Engineer: The target is a bacterial DUF5615 domain-containing protein: MARLYADEQFPFPVVEFLRLLGHDVLTVQAAGKAGQKIHDPDVLDFATEENRSVITLNRNDFIQLHKIRPHHAGIIVCSDDRNWEALANRIDRAINDEILTNRLIRVNRL

The starting minibinder is: MSKLELKIKAFAIMAKAMYAYSNPEEAGEKAAEVFAEEIKDKEKRKELDEVLDELERMVEEHNKEYAKEFAKIKKEVRKRLLQ

Predicted structure:
């Protein structure tokens, strides 16, 4: 089980599949931040304060952010996939039983 | 098939239909067709009715707009498959 923070653009069906698989996922909407201009460093800082790994489709920006700010509770960058169940399963396999602190994990399309 | 496996499969079918069709009647017809093809065990189809209610409650807790659309499609599935 991982504690995750999904940015606003992350697909809702994937969030629900991750919850069905047993992960604790907080979304921007549930955190009361929907409709605000939230910058990537603020997303990462909030997630770190909450001891949550960021999960995002915004690969390039978060890869760059990781280089600048390597200390955090984890970053998971994903490739978009309309097979939401398959994406959730790949995420689950990549993070299950892992320590995510200070790590950037890439979940690519198979 | 466990109840959890049925929930995951049912959500996958519902989410795909909701994405592919904007008309709830059309989405429900397609979802019911897929349910009938992929879940042939009559006892599992009866359990599906409960699972759809559980899934609606789950999505409503997190996204009310998504849940409203889910509910419309659930009604159409019930009419076609679970009556």
């Amino acid at each position: 089980m991982a504690r995750l923070y999904a940015d606003e653009q992350f697909p809702f069906p994937v969030v629900e599949f991750l919850r069905l698989l047993g992960h604790d996922v907080l979304t921007v909407q549930a955190a009361g931040k929907a409709g605000q201009k939230i910058h990537d460093p603020d997303v990462l800082d909030f997630a770190t304060e909450e001891n949550r790994s960021v999960i995002t489709l915004n690969r390039n920006d978060f890869i760059q952010l990781h280089k600048i700010r390597p200390h955090h509770a984890g970053i998971i960058v994903c490739s978009d996939d309309r097979n939401w169940e398959a994406l959730a399963n790949r995420i689950d396999r990549a993070i299950n039983d892992e320590i995510l602190t200070n790590r950037l994990i890439r979940v690519n399309r198979l | 098939m466990s109840k959890l496996e049925l929930k995951i499969k049912a959500f996958a079918i519902m989410a795909k239909a909701m994405y592919a069709y904007s008309n709830p009647e059309e989405a429900g017809e397609k979802a019911a067709e897929v349910f009938a093809e992929e879940i042939k065990d009559k006892e599992k189809r009866k359990e599906l009715d409960e699972v759809l209610d559980e899934l609606e409650r789950m999505v409503e807790e997190h996204n009310k707009e998504y849940a409203k659309e889910f509910a419309k499609i659930k009604k159409e599935v019930r009419k076609r498959l679970l009556q």

All structures and effects come from comparing computed predictions, not from measurements.

Relative to the starting design, is the L4K variant a tighter or a looser binder?

Analyst: Looser, by prediction. In the binder's first helix, leucine grazes target L20, while lysine grazes L20 and L21. Such faint contacts don't explain the drop. The starting design stays.

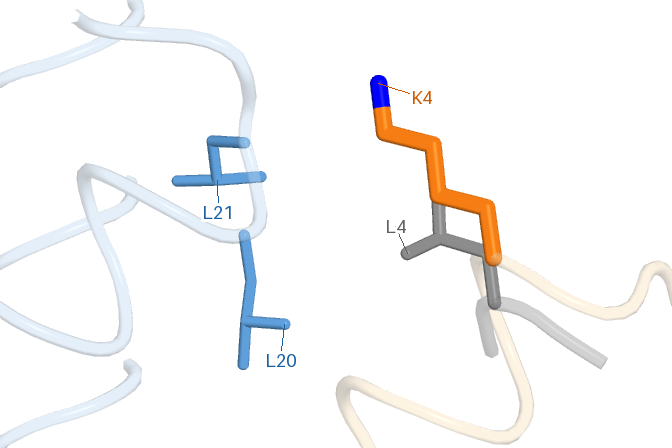
L4K beside target L20 and L21, with the old side chain gray, the new one orange and target residues blue. Only one of the repeated predictions is pictured each time, with dashes for its possible hydrogen bonds; a bond that most other predictions lack is treated as absent in the text.

Engineer: Does L4K together with H62D bind more tightly?

Analyst: Yes, it is predicted to. In the binder's third helix, histidine hydrogen-bonds to target E16 and R19. Aspartate forms a salt bridge with target R19, hydrogen-bonds to T27 and touches A30, apparently outweighing the like charge of nearby E16. Since L4K alone hurts, the gain points to H62D. Both edits enter the working design.

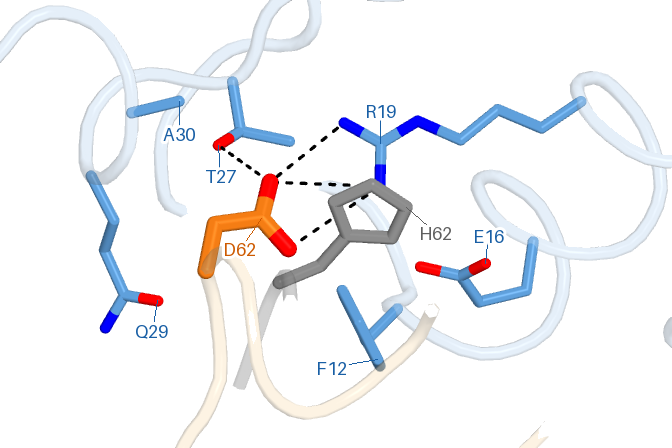
H62D among target E16, R19, T27 and A30.

Engineer: Should F11I with A15V be avoided?

Analyst: Yes, predicted binding drops sharply. Binder F11 lies against target P13, E16, F17 and L20, and binder A15 against target W84. The variant has no reliable placement. Losing the ring or crowding W84 could be responsible.

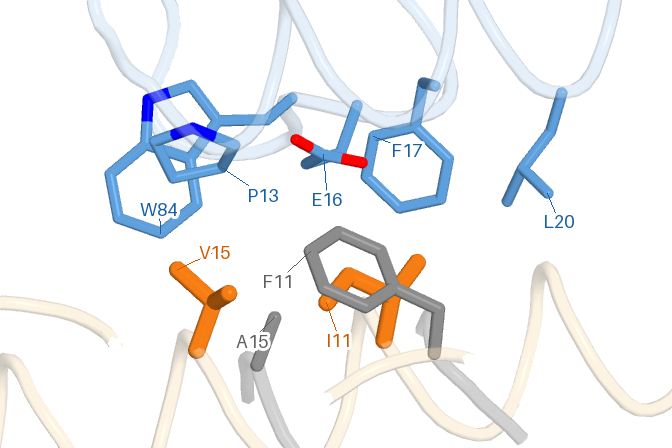
F11I and A15V with target P13, E16, F17, L20 and W84.

Engineer: Is binding better after D62L with N63D, or not?

Analyst: Not better; it's modelled as worse. Leucine rests on target V15 and E16, giving up the bonds to R19 and T27. Binder loop position 63 still meets target F12, but binder V59 and Y66 lose it. A new salt bridge from binder E61 to target R19 seems insufficient compensation.

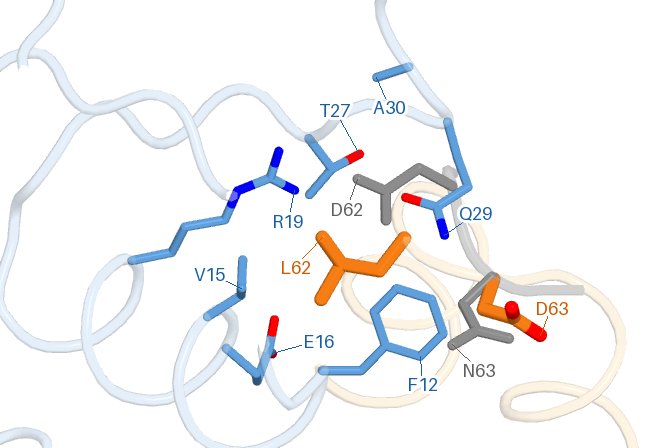
D62L and N63D with target F12, V15, E16, R19 and T27.

Engineer: Determine whether binding rises after I8W with N63M.

Analyst: No, it is predicted to fall steeply. Binder I8 sits against target F17 and L20, and binder N63 against target F12. Either larger replacement might fit poorly, but the variant's docking is too uncertain to tell.

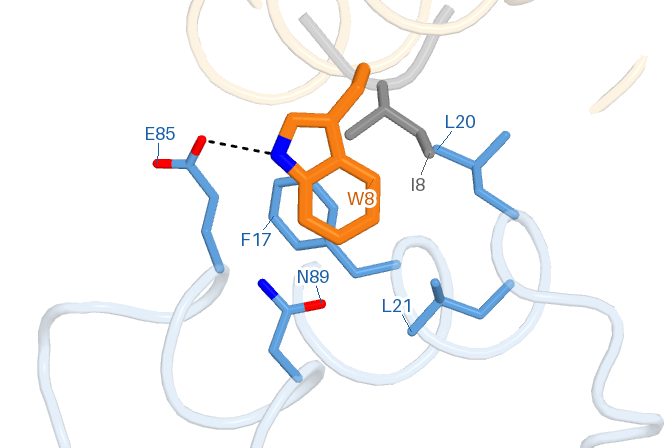
I8W near target F17, L20, L21, E85 and N89.

Engineer: Is the A12I variant tighter or looser than the working design?

Analyst: Far looser in the prediction, with no dependable bound arrangement. The binder's small A12 touches target F17, which probably leaves no room for branched isoleucine.

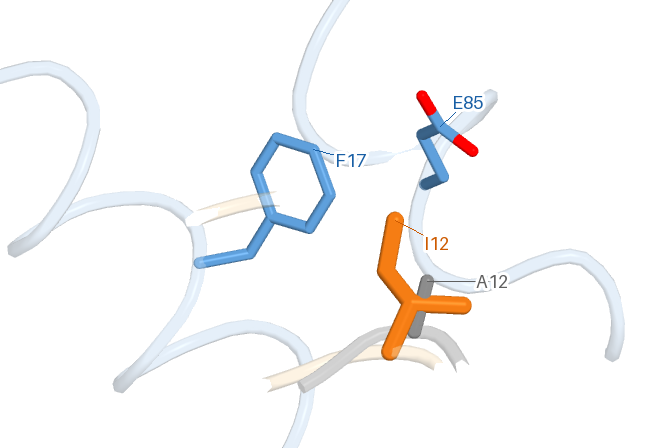
A12I beside target F17 and E85.

Engineer: Does K7T with N63M bind more tightly?

Analyst: No, it is expected to bind much less tightly. Binder K7 leans on target L20 and binder N63 on target F12, but their replacements can't be placed reliably. N63M recurs here, though it hasn't been isolated.

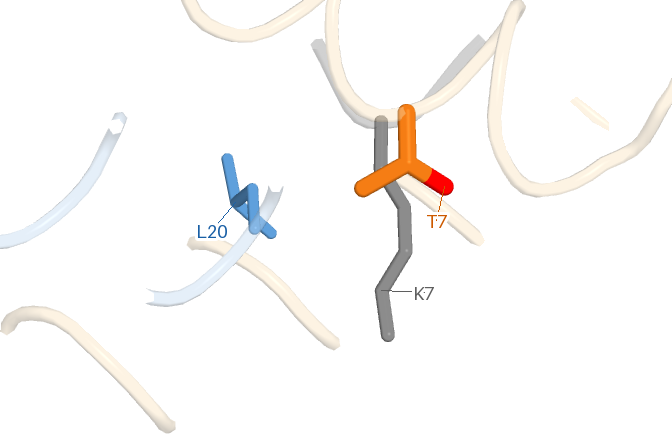
K7T beside target L20.

Engineer: Should K7R be avoided?

Analyst: Not necessarily; it's predicted to be about neutral. Arginine only brushes target L20, where lysine rests against it, and binder Y66 loses its contact with target P13. Another long, positive side chain seems tolerable, but the working design keeps K7.

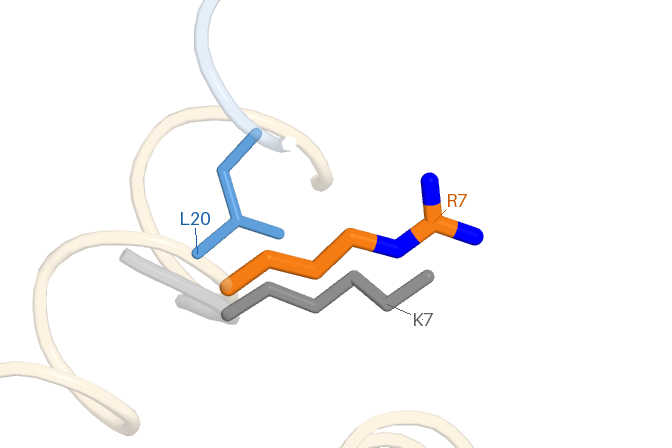
K7R beside target L20.

Engineer: Is binding better after M58I, or not?

Analyst: It's computed to be much worse. From the third helix, methionine reaches target E16 and L20, while isoleucine scarcely meets E16. Binder D62 also loses target T27 and A30, though it gains F12. Methionine's flexible length probably spans a gap that a shorter, branched chain cannot.

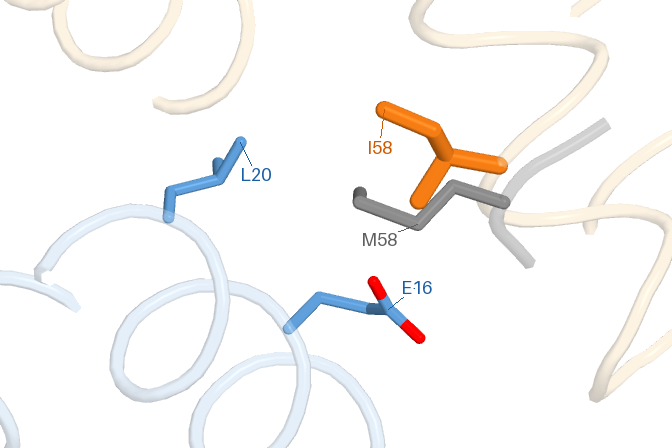
M58I with target E16 and L20.

Engineer: Determine whether binding rises after N63M alone.

Analyst: No, predicted binding falls heavily, and no trustworthy complex emerges. Asparagine touches target F12, and its small polar side chain may also support the binder's loop. This edit could suffice to explain both earlier variants containing it, so the effects of I8W and K7T remain unknown.

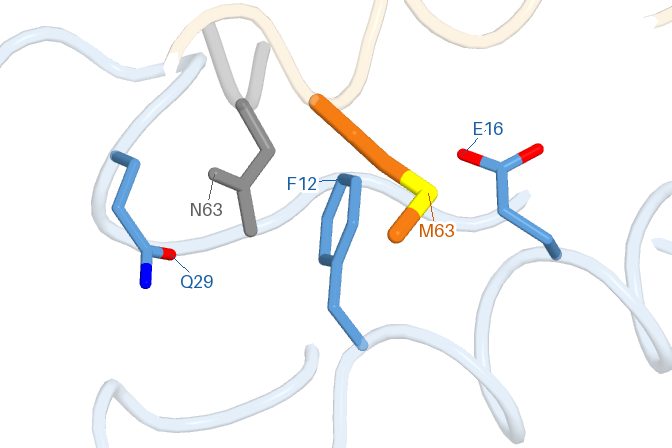
N63M near target F12, E16 and Q29.

Engineer: Is K7V with Y66M tighter or looser?

Analyst: Much looser, as modelled. Valine keeps the contact with target L20. In the fourth helix, tyrosine covers target F12 and P13, but methionine reaches only F12. Binder A15 also loses target W84, and binder Y19 loses its hydrogen bond to target R82.

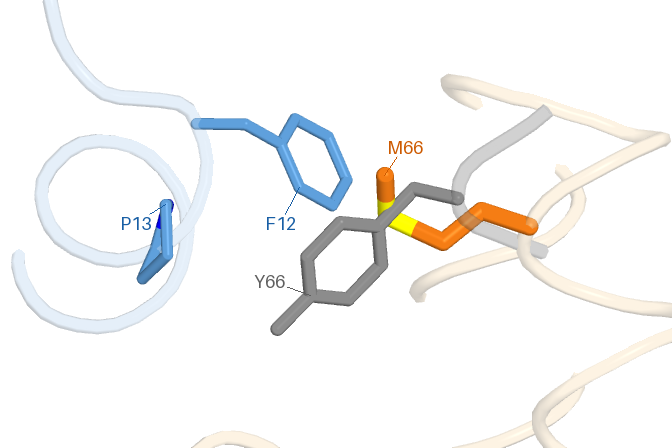
Y66M with target F12 and P13.

Engineer: Does Y66M alone bind more tightly than the working design?

Analyst: No, less tightly, though the predicted loss is smaller than the pair's. Methionine again misses target P13, and binder Y19 trades target R82 for P13. The broad ring at binder position 66 seems useful, and the comparison suggests K7V adds harm in the pair.

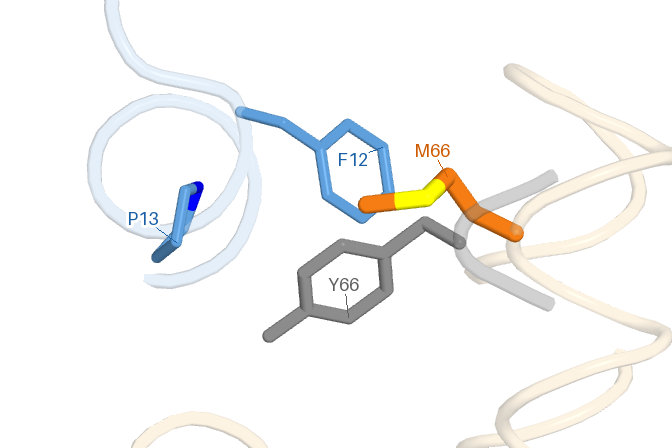
Y66M beside target F12 and P13.

Engineer: Should V59I be avoided?

Analyst: No, it boosts predicted binding. At this third-helix position, both side chains contact target F12 and E16. The partners are unchanged, so isoleucine's extra carbon may simply fill the space better. V59I joins the working design.

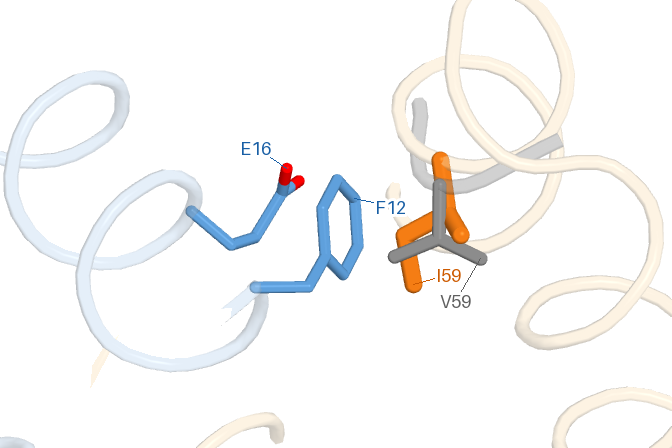
V59I with target F12 and E16.

Engineer: Is binding better after D62W, or not?

Analyst: It's predicted to be far worse. Binder D62 now has a salt bridge to target R19 and hydrogen bonds to T27 and the backbone of A30. With tryptophan, the binder finds no convincing position, plausibly because a bulky, uncharged ring cannot replace that polar network.

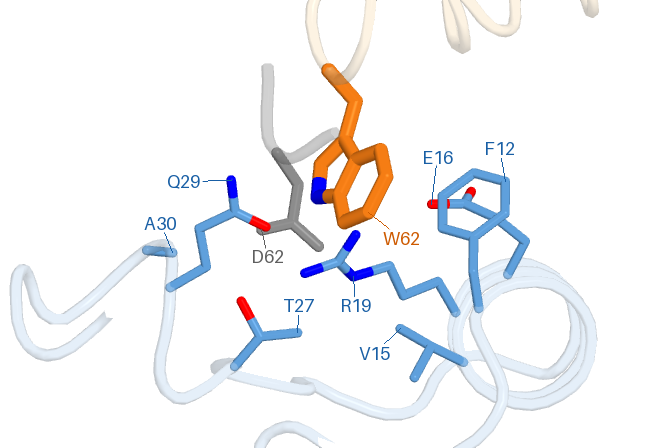
D62W among target F12, R19, T27 and A30.

Engineer: Determine whether binding rises after F11Y with M58K.

Analyst: No, computed binding falls a long way. Tyrosine retains phenylalanine's partners, but lysine only skims target E16, whereas methionine lies along E16, R19 and L20. That echoes M58I, although a cost from tyrosine's hydroxyl can't be excluded.

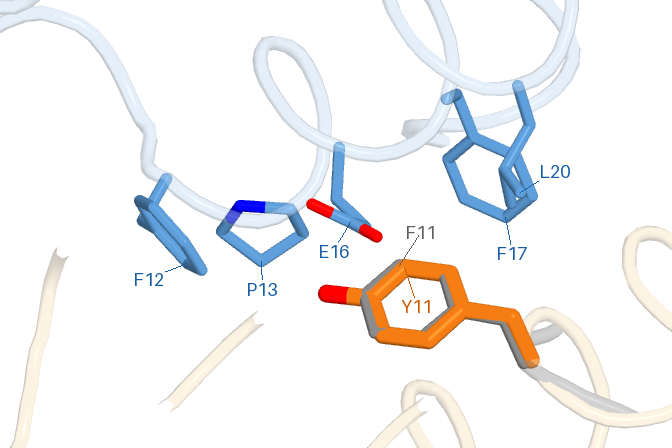
F11Y with target P13, E16, F17 and L20.

Engineer: Is I59Y with Y66L tighter or looser?

Analyst: Far looser, by prediction, with no credible docking. Binder I59 contacts target F12 and E16, and binder Y66 contacts target F12 and P13. Enlarging one and shrinking the other may spoil the fit around F12, but their effects can't be separated.

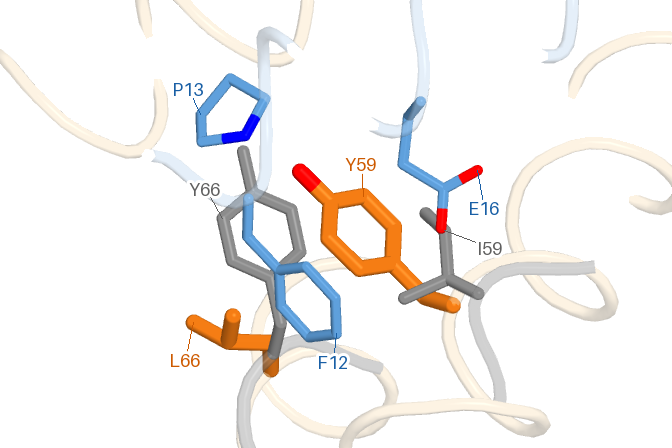
I59Y and Y66L with target F12, P13 and E16.

Engineer: Does K4M with K7I bind more tightly?

Analyst: No, much less tightly in the prediction. Binder K4 now rests on target L21, while methionine merely grazes L20. Isoleucine keeps target L20, but binder F11 and L55 lose it, and binder M58 loses target E16. The pair may shift how both helices sit.

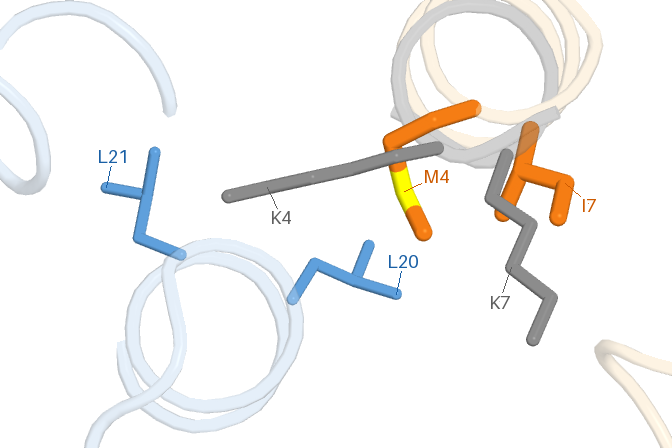
K4M and K7I beside target L20 and L21.

Engineer: Should I59F be avoided?

Analyst: Yes, expected binding drops. Phenylalanine keeps the contacts with target F12 and E16, but binder D62 ends up near the like charge of target E16. The ring may be too large to preserve isoleucine's fit.

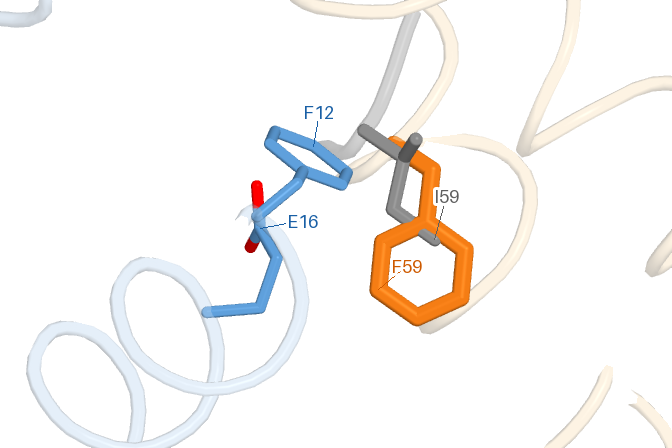
I59F with target F12 and E16.

Engineer: Which design is best overall?

Analyst: The one carrying L4K, V59I and H62D, predicted to bind far better than the start, with a confidently modelled interface: MSKKELKIKAFAIMAKAMYAYSNPEEAGEKAAEVFAEEIKDKEKRKELDEVLDELERMIEEDNKEYAKEFAKIKKEVRKRLLQ

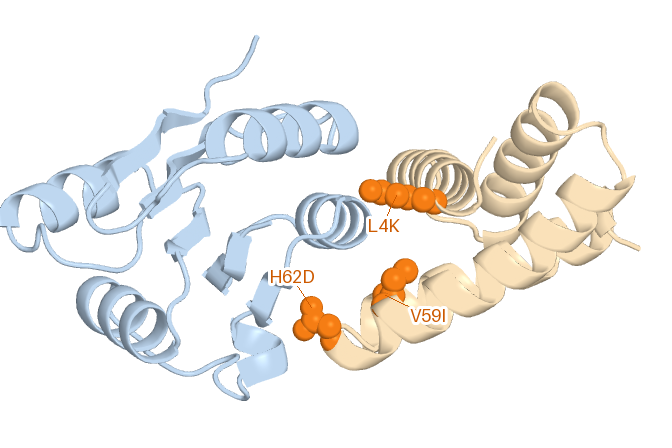
The final complex, with the target pale blue, the binder pale orange and the side chains changed by L4K, V59I and H62D as orange spheres.

Engineer: What does this target want from a binder?

Analyst: The predictions favor closely fitted hydrophobic surfaces beside a polar anchor. On the binder's first helix, I8, F11 and a small A12 cover the target's F17 and L20 patch, while binder A15 and Y19 meet target W84. A long, positive side chain suits binder position 7. Binder K4 is retained without evidence that it helps alone.

Further along the binder, they favor flexible methionine at 58, isoleucine over valine or phenylalanine at 59, asparagine at 63 and tyrosine at 66, the last three gathered around target F12. Aspartate at binder position 62 supplies the anchor to target R19, T27 and A30.

They disfavor added bulk at binder position 12, branching at 58, tryptophan at 62 and methionine at 63 or 66. Fit appears to matter more than simply adding hydrophobic surface.